# Side-chain replacements in a minibinder for thioredoxin

The target is thioredoxin from Actinomycetes.

Target sequence: MAGTVIDVTDADFEARVVKGTGPVPAVFRAEWSDVCRALDPVLVDVAKEYSGRLTVARLDIDESPTTTQKYGINQIPTLHVFKGGRIAGTWIGPANKARVVALVTPHL

Starting binder sequence: SVKEENKKADEEDFAMYKRLIKILGKAVDRFIRKNPELKQYRDQVKLAIVKSLRSYFEERKAAREAAAQ

Here is the predicted structure of the unmutated complex.
């Protein structure tokens, strides 16, 4: 869905993120984390700004333990940009809009 | 069947996992509220709890599956 952040789980991460069309920045996060919640409006802005060129996905680590363990998430937020079935870029820790834009734009 | 019993046990474990995350998370929040100079460690502590609980319940699941073979 263009211009929105999609919420994914263990059930659909492979299909919607790994096998997704175009680059997918996937954000591993939790509701209880203030730095992750501060990132939410940034993700909405990026999804709108780059509508049609990327899909922003969000995964709750509490609800999706299998995917979280598979990618070795040891700190949140963690952003992995998936492109062509592989991780093309990674950022770990607090992020503002400039950081998220710098992470995703090389892969558009 | 053993497969159906294991599925029910997996579901009960996942419910317990989520319940324990809430209980322990609230305990961490109470501790940080009383010791606000430690606020920077709140997310790290909560993440460590989630990882430990995940490992515990994954081991329980693996044991059930091994017993079923």
């Amino acid at each position: 869905m263009a211009g929105t952040v999609i919420d994914v789980t263990d059930a659909d991460f492979e299909a919607r993120v790994v096998k997704g069309t175009g680059p997918v920045p996937a954000v591993f996060r939790a509701e209880w984390s203030d730095v992750c919640r501060a990132l939410d409006p940034v993700l909405v802005d990026v999804a709108k700004e780059y509508s049609g060129r990327l899909t922003v996905a969000r995964l709750d680590i509490d609800e999706s333990p299998t995917t979280t363990q598979k990618y070795g998430i040891n700190q949140i937020p963690t952003l992995h940009v998936f492109k062509g079935g592989r991780i093309a870029g990674t950022w770990i820790g607090p992020a503002n809009k400039a950081r998220v834009v710098a992470l995703v734009t090389p892969h558009l | 069947s053993v497969k159906e019993e294991n599925k029910k046990a997996d579901e009960e474990d996942f419910a317990m996992y989520k319940r324990l995350i809430k209980i322990l998370g609230k305990a961490v929040d109470r501790f940080i509220r009383k010791n606000p100079e430690l606020k920077q460690y709140r997310d790290q502590v909560k993440l460590a709890i989630v990882k430990s609980l995940r490992s515990y319940f994954e081991e329980r699941k693996a044991a059930r599956e091994a017993a079923a073979q």

All structures and outcomes described here are a model's predictions, and none comes from an experiment.

## Step 1: Tryptophan in place of Phe14, histidine in place of Glu58

Q: How does this pair compare with the starting binder, the first baseline?

A: It ranks lower. In the baseline, Phe14 on helix 1 rests against target Glu63 and Pro65, while Glu58 on helix 2 grazes target Gln69. The model cannot place the variant reliably, so contacts cannot explain the drop, and neither replacement is kept.

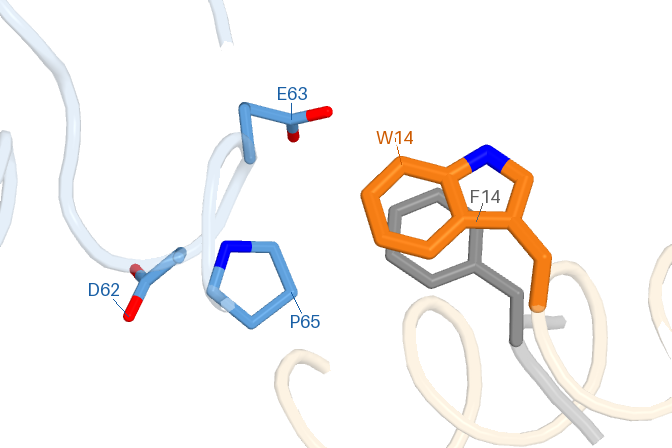
Tryptophan (orange) in place of Phe14 (gray), with target Asp62, Glu63 and Pro65 in blue. In every panel, a dashed line is a polar contact in that particular model; the text follows the consensus of the predictions, so the two can differ.

## Step 2: Leucine in place of Asp43

Q: What happens when this helix 2 acid becomes nonpolar?

A: The design ranks far lower, and Asp43 stays. It lies against target Trp32 and Ser33 and hydrogen-bonds to the serine. Leucine's side chain cannot make that bond, a plausible cause, although the variant's placement is uncertain.

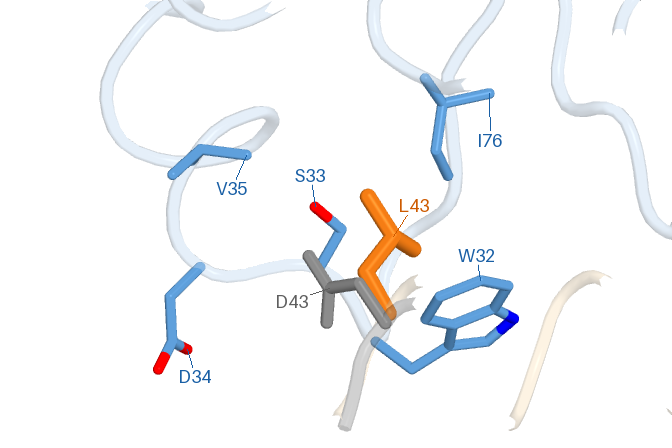
Leucine in place of Asp43, overlaid on the earlier pose beside target Trp32, Ser33 and Asp34.

## Step 3: Glutamate in place of Arg33, leucine in place of Glu58

Q: What comes of these replacements, one on each helix?

A: The variant ranks far higher and becomes the baseline. Leu58 packs against target Gln69, which glutamate only brushed, while binder position 33 has no lasting target contact either way. Elsewhere, binder Tyr17 gains contacts with target Ile61 and Asp62, and binder Arg54 hydrogen-bonds to target Gln69. Leucine's packing may explain the gain, but this step cannot separate the two replacements.

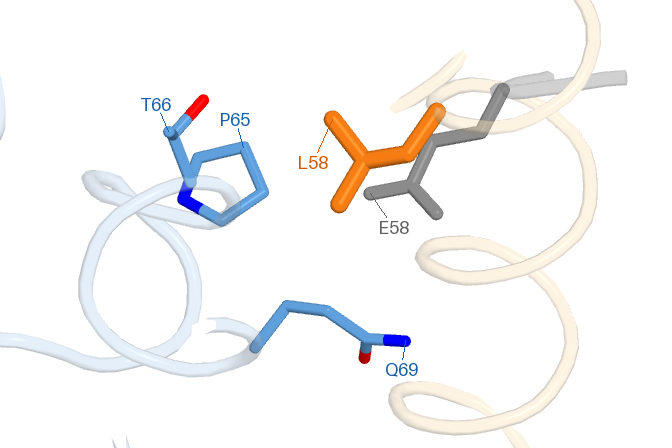
Leucine in place of Glu58, near target Pro65, Thr66 and Gln69.

## Step 4: Phenylalanine in place of Tyr17

Q: What does removing this helix 1 hydroxyl do?

A: By the model, binding becomes more likely, and Phe17 is carried forward. The ring still sits against target Asp62 and Pro65, but tyrosine's hydrogen bonds to the target backbone at Ile61 and Asp62 disappear, as does the bond from binder Arg54 to target Gln69. Burying a hydroxyl means stripping water from it, and perhaps its bonds did not repay that cost.

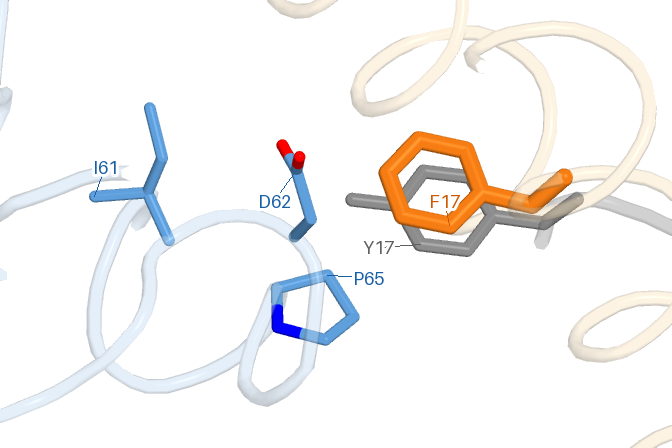
Phenylalanine in place of Tyr17, with target Ile61, Asp62 and Pro65.

## Step 5: Tyrosine in place of Phe17, tryptophan in place of Leu58

Q: How does the hydroxyl fare alongside a large ring on helix 2?

A: This pair ranks far lower and is dropped. Tyr17 hydrogen-bonds to the backbone of target Asp62 but no longer packs against that residue. Leu58 covers target Pro65, Thr66 and Gln69 in the baseline, whereas tryptophan merely skims Gln69. Either replacement could contribute.

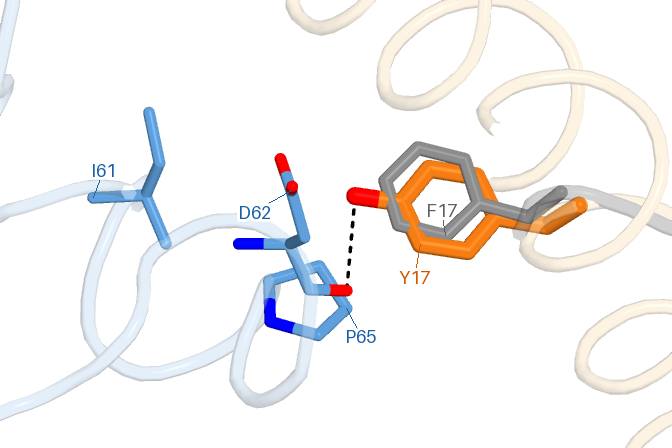
Tyrosine in place of Phe17, beside target Ile61, Asp62 and Pro65.

## Step 6: Tryptophan in place of Leu47

Q: What does extra bulk midway along helix 2 do?

A: It makes binding far less likely, by the model, so leucine stays. Leu47 meets target Trp32 and Gln75. Tryptophan adds target Ile61, Ile73, Asn74 and Ile76, with a hydrogen bond to the Asn74 backbone, while binder Arg54 loses target Gln69. The ring may disturb the fit further along the helix, but the contacts do not clearly explain so large a fall.

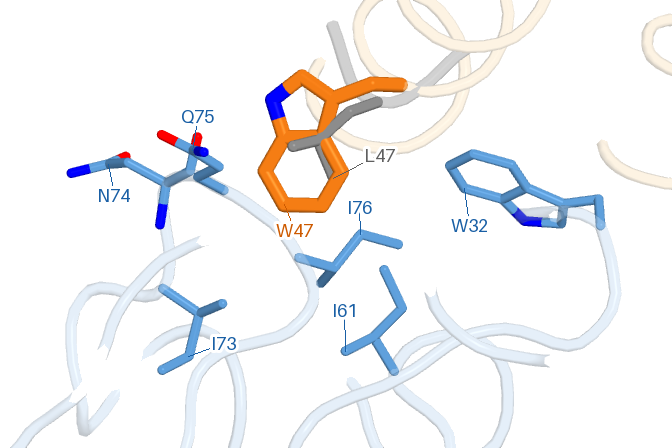
Tryptophan in place of Leu47, among target Trp32, Ile61 and Ile73 to Ile76.

## Step 7: Alanine in place of Leu47

Q: And if the same side chain shrinks to a methyl group?

A: The ranking is about the same, and the baseline stands. Alanine only grazes target Trp32 and Asn74, giving up leucine's packing, while binder Lys51 settles against target Asn74. Leucine's contacts here seem dispensable.

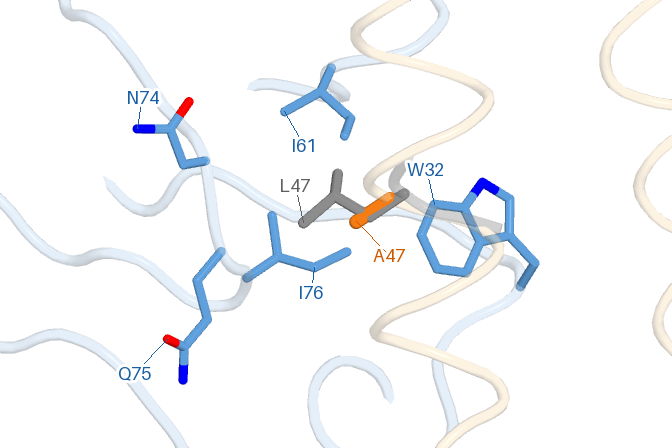
Alanine in place of Leu47, with target Trp32, Asn74 and Gln75.

## Step 8: Asparagine in place of Lys18, valine in place of Arg54

Q: What follows when each helix gives up a positive charge?

A: The design ranks far lower and is set aside. Lys18 forms a salt bridge with target Glu63, whereas asparagine just brushes target Asp62. Valine keeps arginine's contacts with target Pro65 and Gln69 but misses Thr68. Both losses may matter.

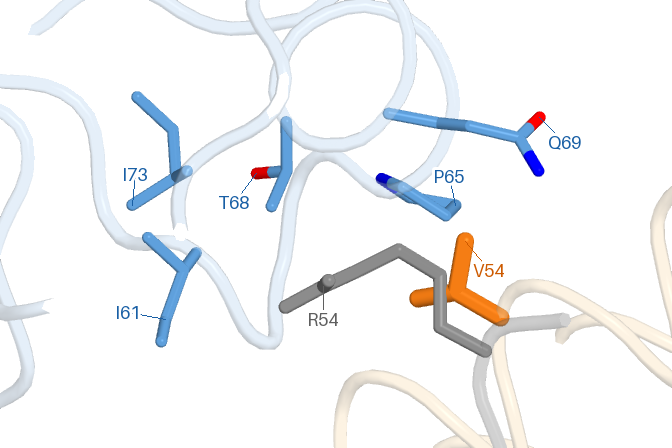
Valine in place of Arg54, near target Pro65, Thr68 and Gln69.

## Step 9: Tyrosine in place of Phe17, lysine in place of Ile21

Q: How does a more polar face on helix 1 compare?

A: It ranks far lower, leaving the baseline unchanged. Lysine packs against target Asp62, as isoleucine does, and adds a salt bridge to it. Tyrosine, however, trades phenylalanine's packing for glancing contact with target Ile61 and Asp62. The new salt bridge does not rescue the pair, and neither replacement can be blamed alone.

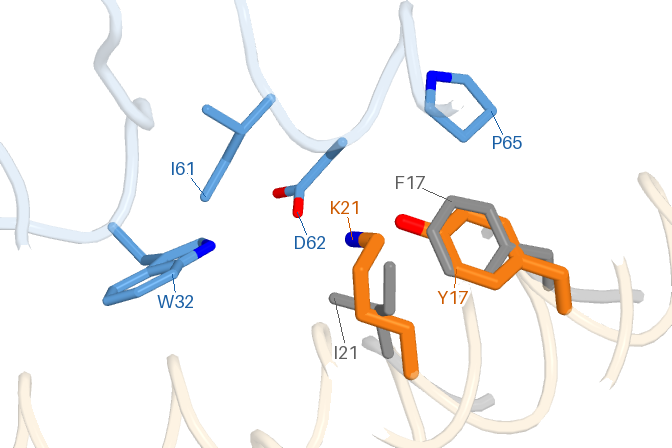
Tyrosine in place of Phe17 and lysine in place of Ile21, with target Trp32, Ile61, Asp62 and Pro65.

## Step 10: Valine in place of Arg54

Q: What does this helix 2 replacement do by itself?

A: Alone, it ranks lower and is not kept. Contact with target Thr68 is again lost. Binder Val50 gains target Ile61, while binder Leu47 leaves target Trp32. The drop is smaller than in step 8, suggesting that losing Lys18 carried its own cost there.

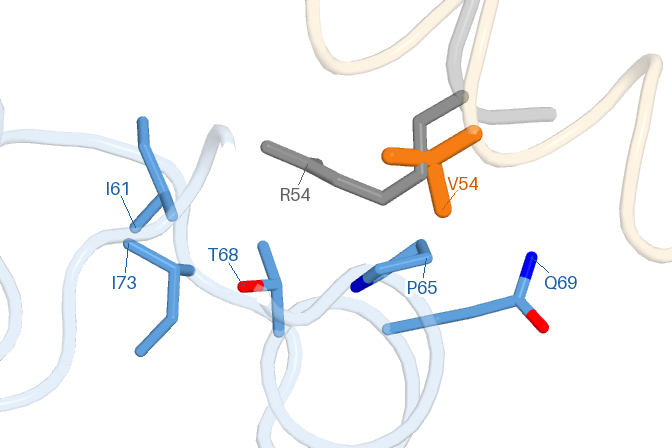
Valine in place of Arg54, with target Ile61, Pro65, Thr68 and Gln69.

## Step 11: Histidine in place of Asp43, serine in place of Arg54

Q: How does helix 2 respond to replacing both charged residues?

A: Binding is far less likely, by the model, and neither is adopted. Histidine touches target Trp32 and Ile76 but lacks aspartate's hydrogen bond to target Ser33. Serine retains only target Pro65, losing Thr68 and Gln69. Both changes echo earlier losses at these positions.

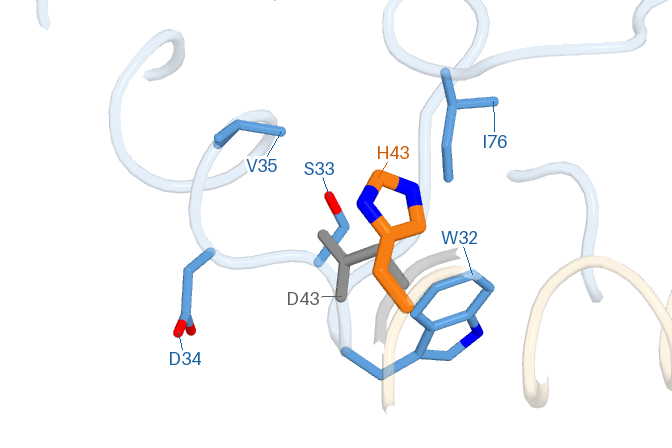
Histidine in place of Asp43, beside target Trp32, Ser33 and Ile76.

## Step 12: Glutamate in place of Leu58

Q: What if this helix 2 position returns to its starting residue?

A: The variant ranks far lower, so Leu58 remains. Glutamate makes no stable contact where leucine lay across target Pro65, Thr66 and Gln69. Contacts grow around target Trp32, but binder Phe14 and Phe17 both lose target Pro65, and binder Arg42 loses its salt bridge to target Asp34. Because binder Glu33 is still present, this supports leucine as an important part of the gain in step 3.

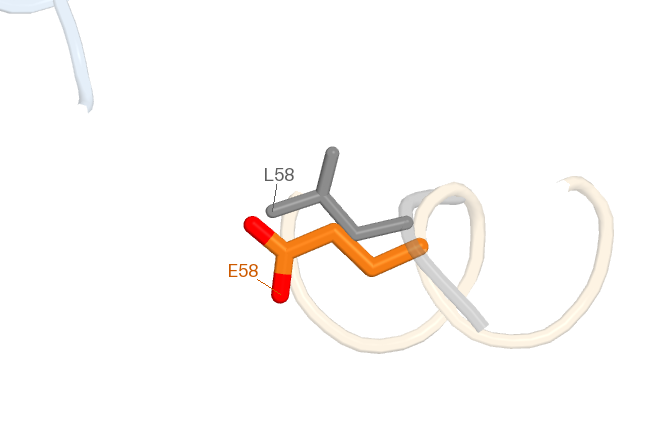
Glutamate in place of Leu58, with the old binder overlaid on the new pose and no target residue near enough to draw.

## Step 13: Tryptophan in place of Leu58

Q: How does a larger hydrophobic residue do here on its own?

A: It ranks far lower and is discarded. Tryptophan makes only faint contact with target Thr66 and Gln69, and binder Leu47 loses target Trp32. Hydrophobicity alone seems insufficient, perhaps because the broad, rigid ring cannot settle where leucine does.

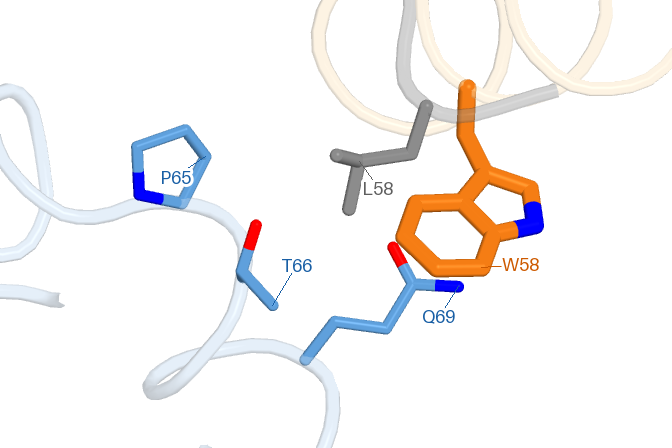
Tryptophan in place of Leu58, near target Pro65, Thr66 and Gln69.

## Step 14: Methionine in place of Leu47

Q: Does a more flexible side chain on helix 2 change the ranking?

A: The ranking holds roughly level, and leucine is retained. Methionine keeps target Trp32 and exchanges target Gln75 for Ile61 and Asn74. As with alanine, the contacts shift without an evident benefit or penalty.

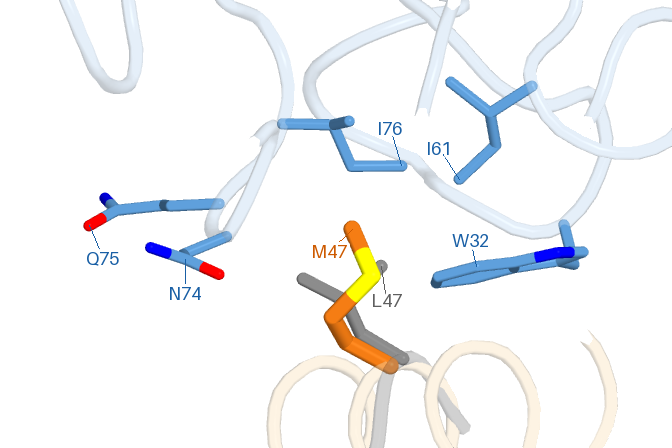
Methionine in place of Leu47, among target Trp32, Ile61, Asn74 and Gln75.

## Step 15: Isoleucine in place of Arg54

Q: How does a side chain one carbon larger than valine fare here?

A: It ranks higher than the baseline and is carried forward. Isoleucine preserves arginine's packing against target Pro65, Thr68 and Gln69. Binder Val50 gains target Ile61, and binder Lys51 hydrogen-bonds to the backbone of target Ile73, though binder Leu47 leaves target Trp32. A compact nonpolar group appears to suit this patch provided it reaches Thr68, which valine does not.

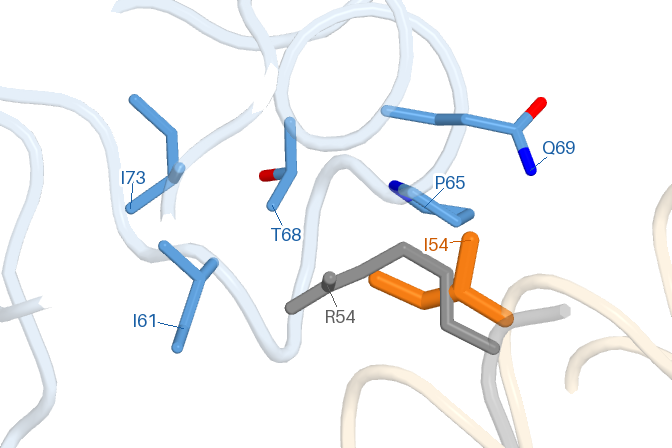
Isoleucine in place of Arg54, with target Pro65, Thr68, Gln69 and Ile73.

## Step 16: Valine in place of Leu47

Q: What does shortening this branched helix 2 residue do?

A: Binding is about as likely as before, by the model, so the baseline stands. Leucine now lies against target Asn74 and Gln75, and valine against Asn74 and Ile76. Binder Lys51 swaps its bond to target Ile73 for packing against Asn74. The position again looks tolerant.

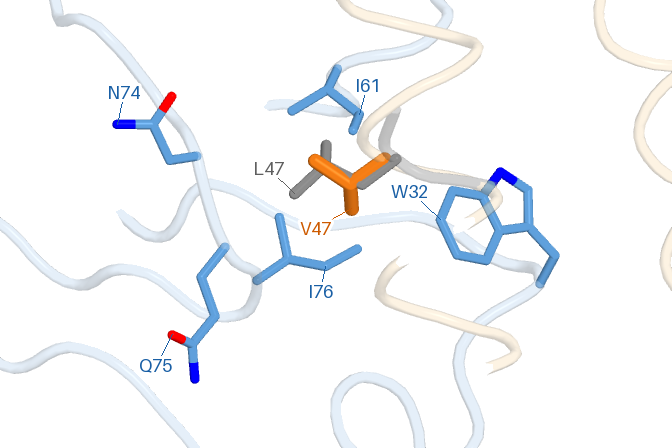
Valine in place of Leu47, beside target Asn74, Gln75 and Ile76.

## Step 17: Methionine in place of Asp43, tryptophan in place of Ile54

Q: What is the effect of two larger side chains on helix 2?

A: Together they rank far lower, and both are dropped. Methionine meets target Trp32, Gln75 and Ile76 but forfeits the bond to Ser33, and tryptophan holds only target Pro65. Helix 1 also loses packing against target Asp62 and Glu63, which suggests that the added bulk shifts the binder.

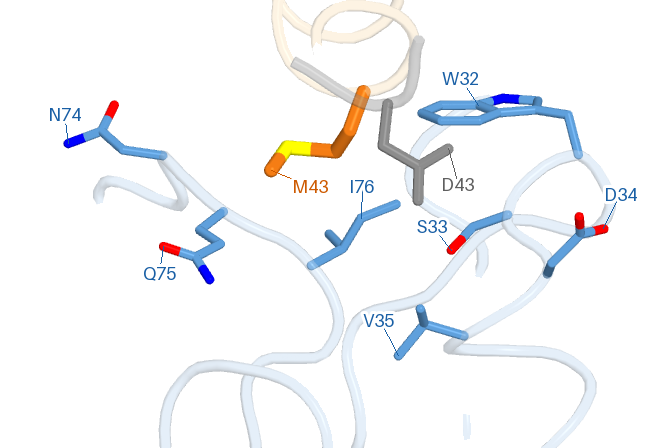
Methionine in place of Asp43, with target Trp32, Ser33, Gln75 and Ile76.

## Step 18: Asparagine in place of Leu58

Q: How does a polar residue of similar size compare on helix 2?

A: Asparagine ranks lower, so leucine stays. A hydrogen bond to target Gln69 replaces leucine's packing against it. Staying in contact may explain why the penalty is milder than for glutamate or tryptophan, but nonpolar packing seems worth more here.

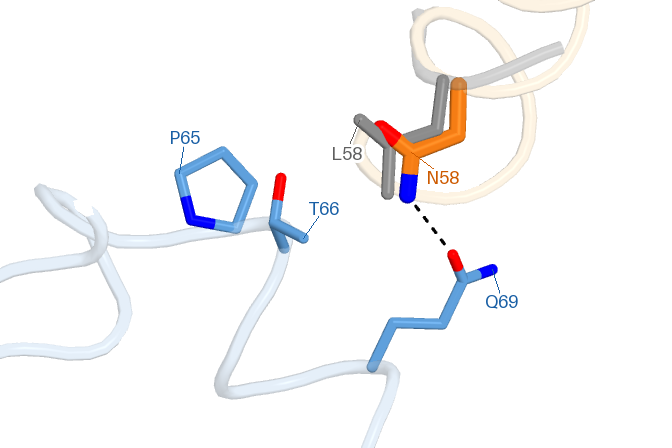
Asparagine in place of Leu58, near target Pro65, Thr66 and Gln69.

## Step 19: Valine in place of Ile21, glutamine in place of Ile54

Q: What results from replacing an isoleucine on each helix?

A: The model rates binding far less likely, and both isoleucines remain. Valine scarcely reaches target Asp62, against which Ile21 packs. Glutamine hydrogen-bonds to the backbone of target Ile61 and keeps Pro65 and Thr68, but loses Gln69. Binder Phe17 also comes away from target Pro65. Looser packing is a plausible cause, though each replacement's share is unknown.

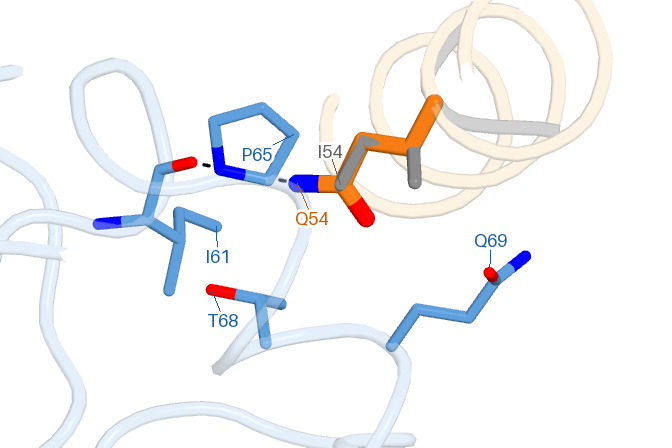
Glutamine in place of Ile54, with target Ile61, Pro65, Thr68 and Gln69.

## The final design

The best design overall comes from step 15. It has phenylalanine in place of Tyr17, glutamate in place of Arg33, isoleucine in place of Arg54 and leucine in place of Glu58. It ranks far higher than the start, and its interface is predicted with confidence.

Final binder sequence: SVKEENKKADEEDFAMFKRLIKILGKAVDRFIEKNPELKQYRDQVKLAIVKSLISYFLERKAAREAAAQ

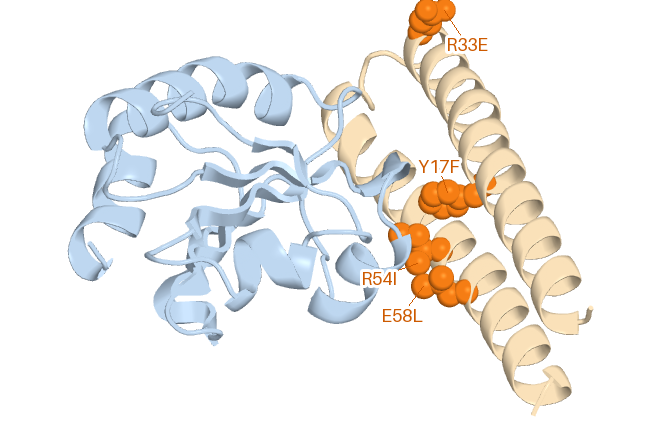
The final complex, with the target pale blue, the binder pale orange and side chains that differ from the start as orange spheres.

## What this target wants from a binder

The predictions favor well-fitted nonpolar side chains around the target helix bearing Pro65, Thr68 and Gln69: phenylalanine at binder position 17, isoleucine at 54 and leucine at 58. They also favor aspartate at binder position 43, hydrogen-bonded to target Ser33.

Binder Phe14 and Ile21 add packing, and binder Lys18 forms a salt bridge with target Glu63, although these were changed only in pairs. Binder Lys46, Val50 and Lys51 also contact the target but were never varied. Binder position 47 accepts alanine, valine, leucine or methionine about equally.

The predictions argue against tryptophan at 47 or 58, glutamate or asparagine at 58, valine at 54 and leucine at 43. They also discourage trading snug packing for an extra hydrogen bond or salt bridge.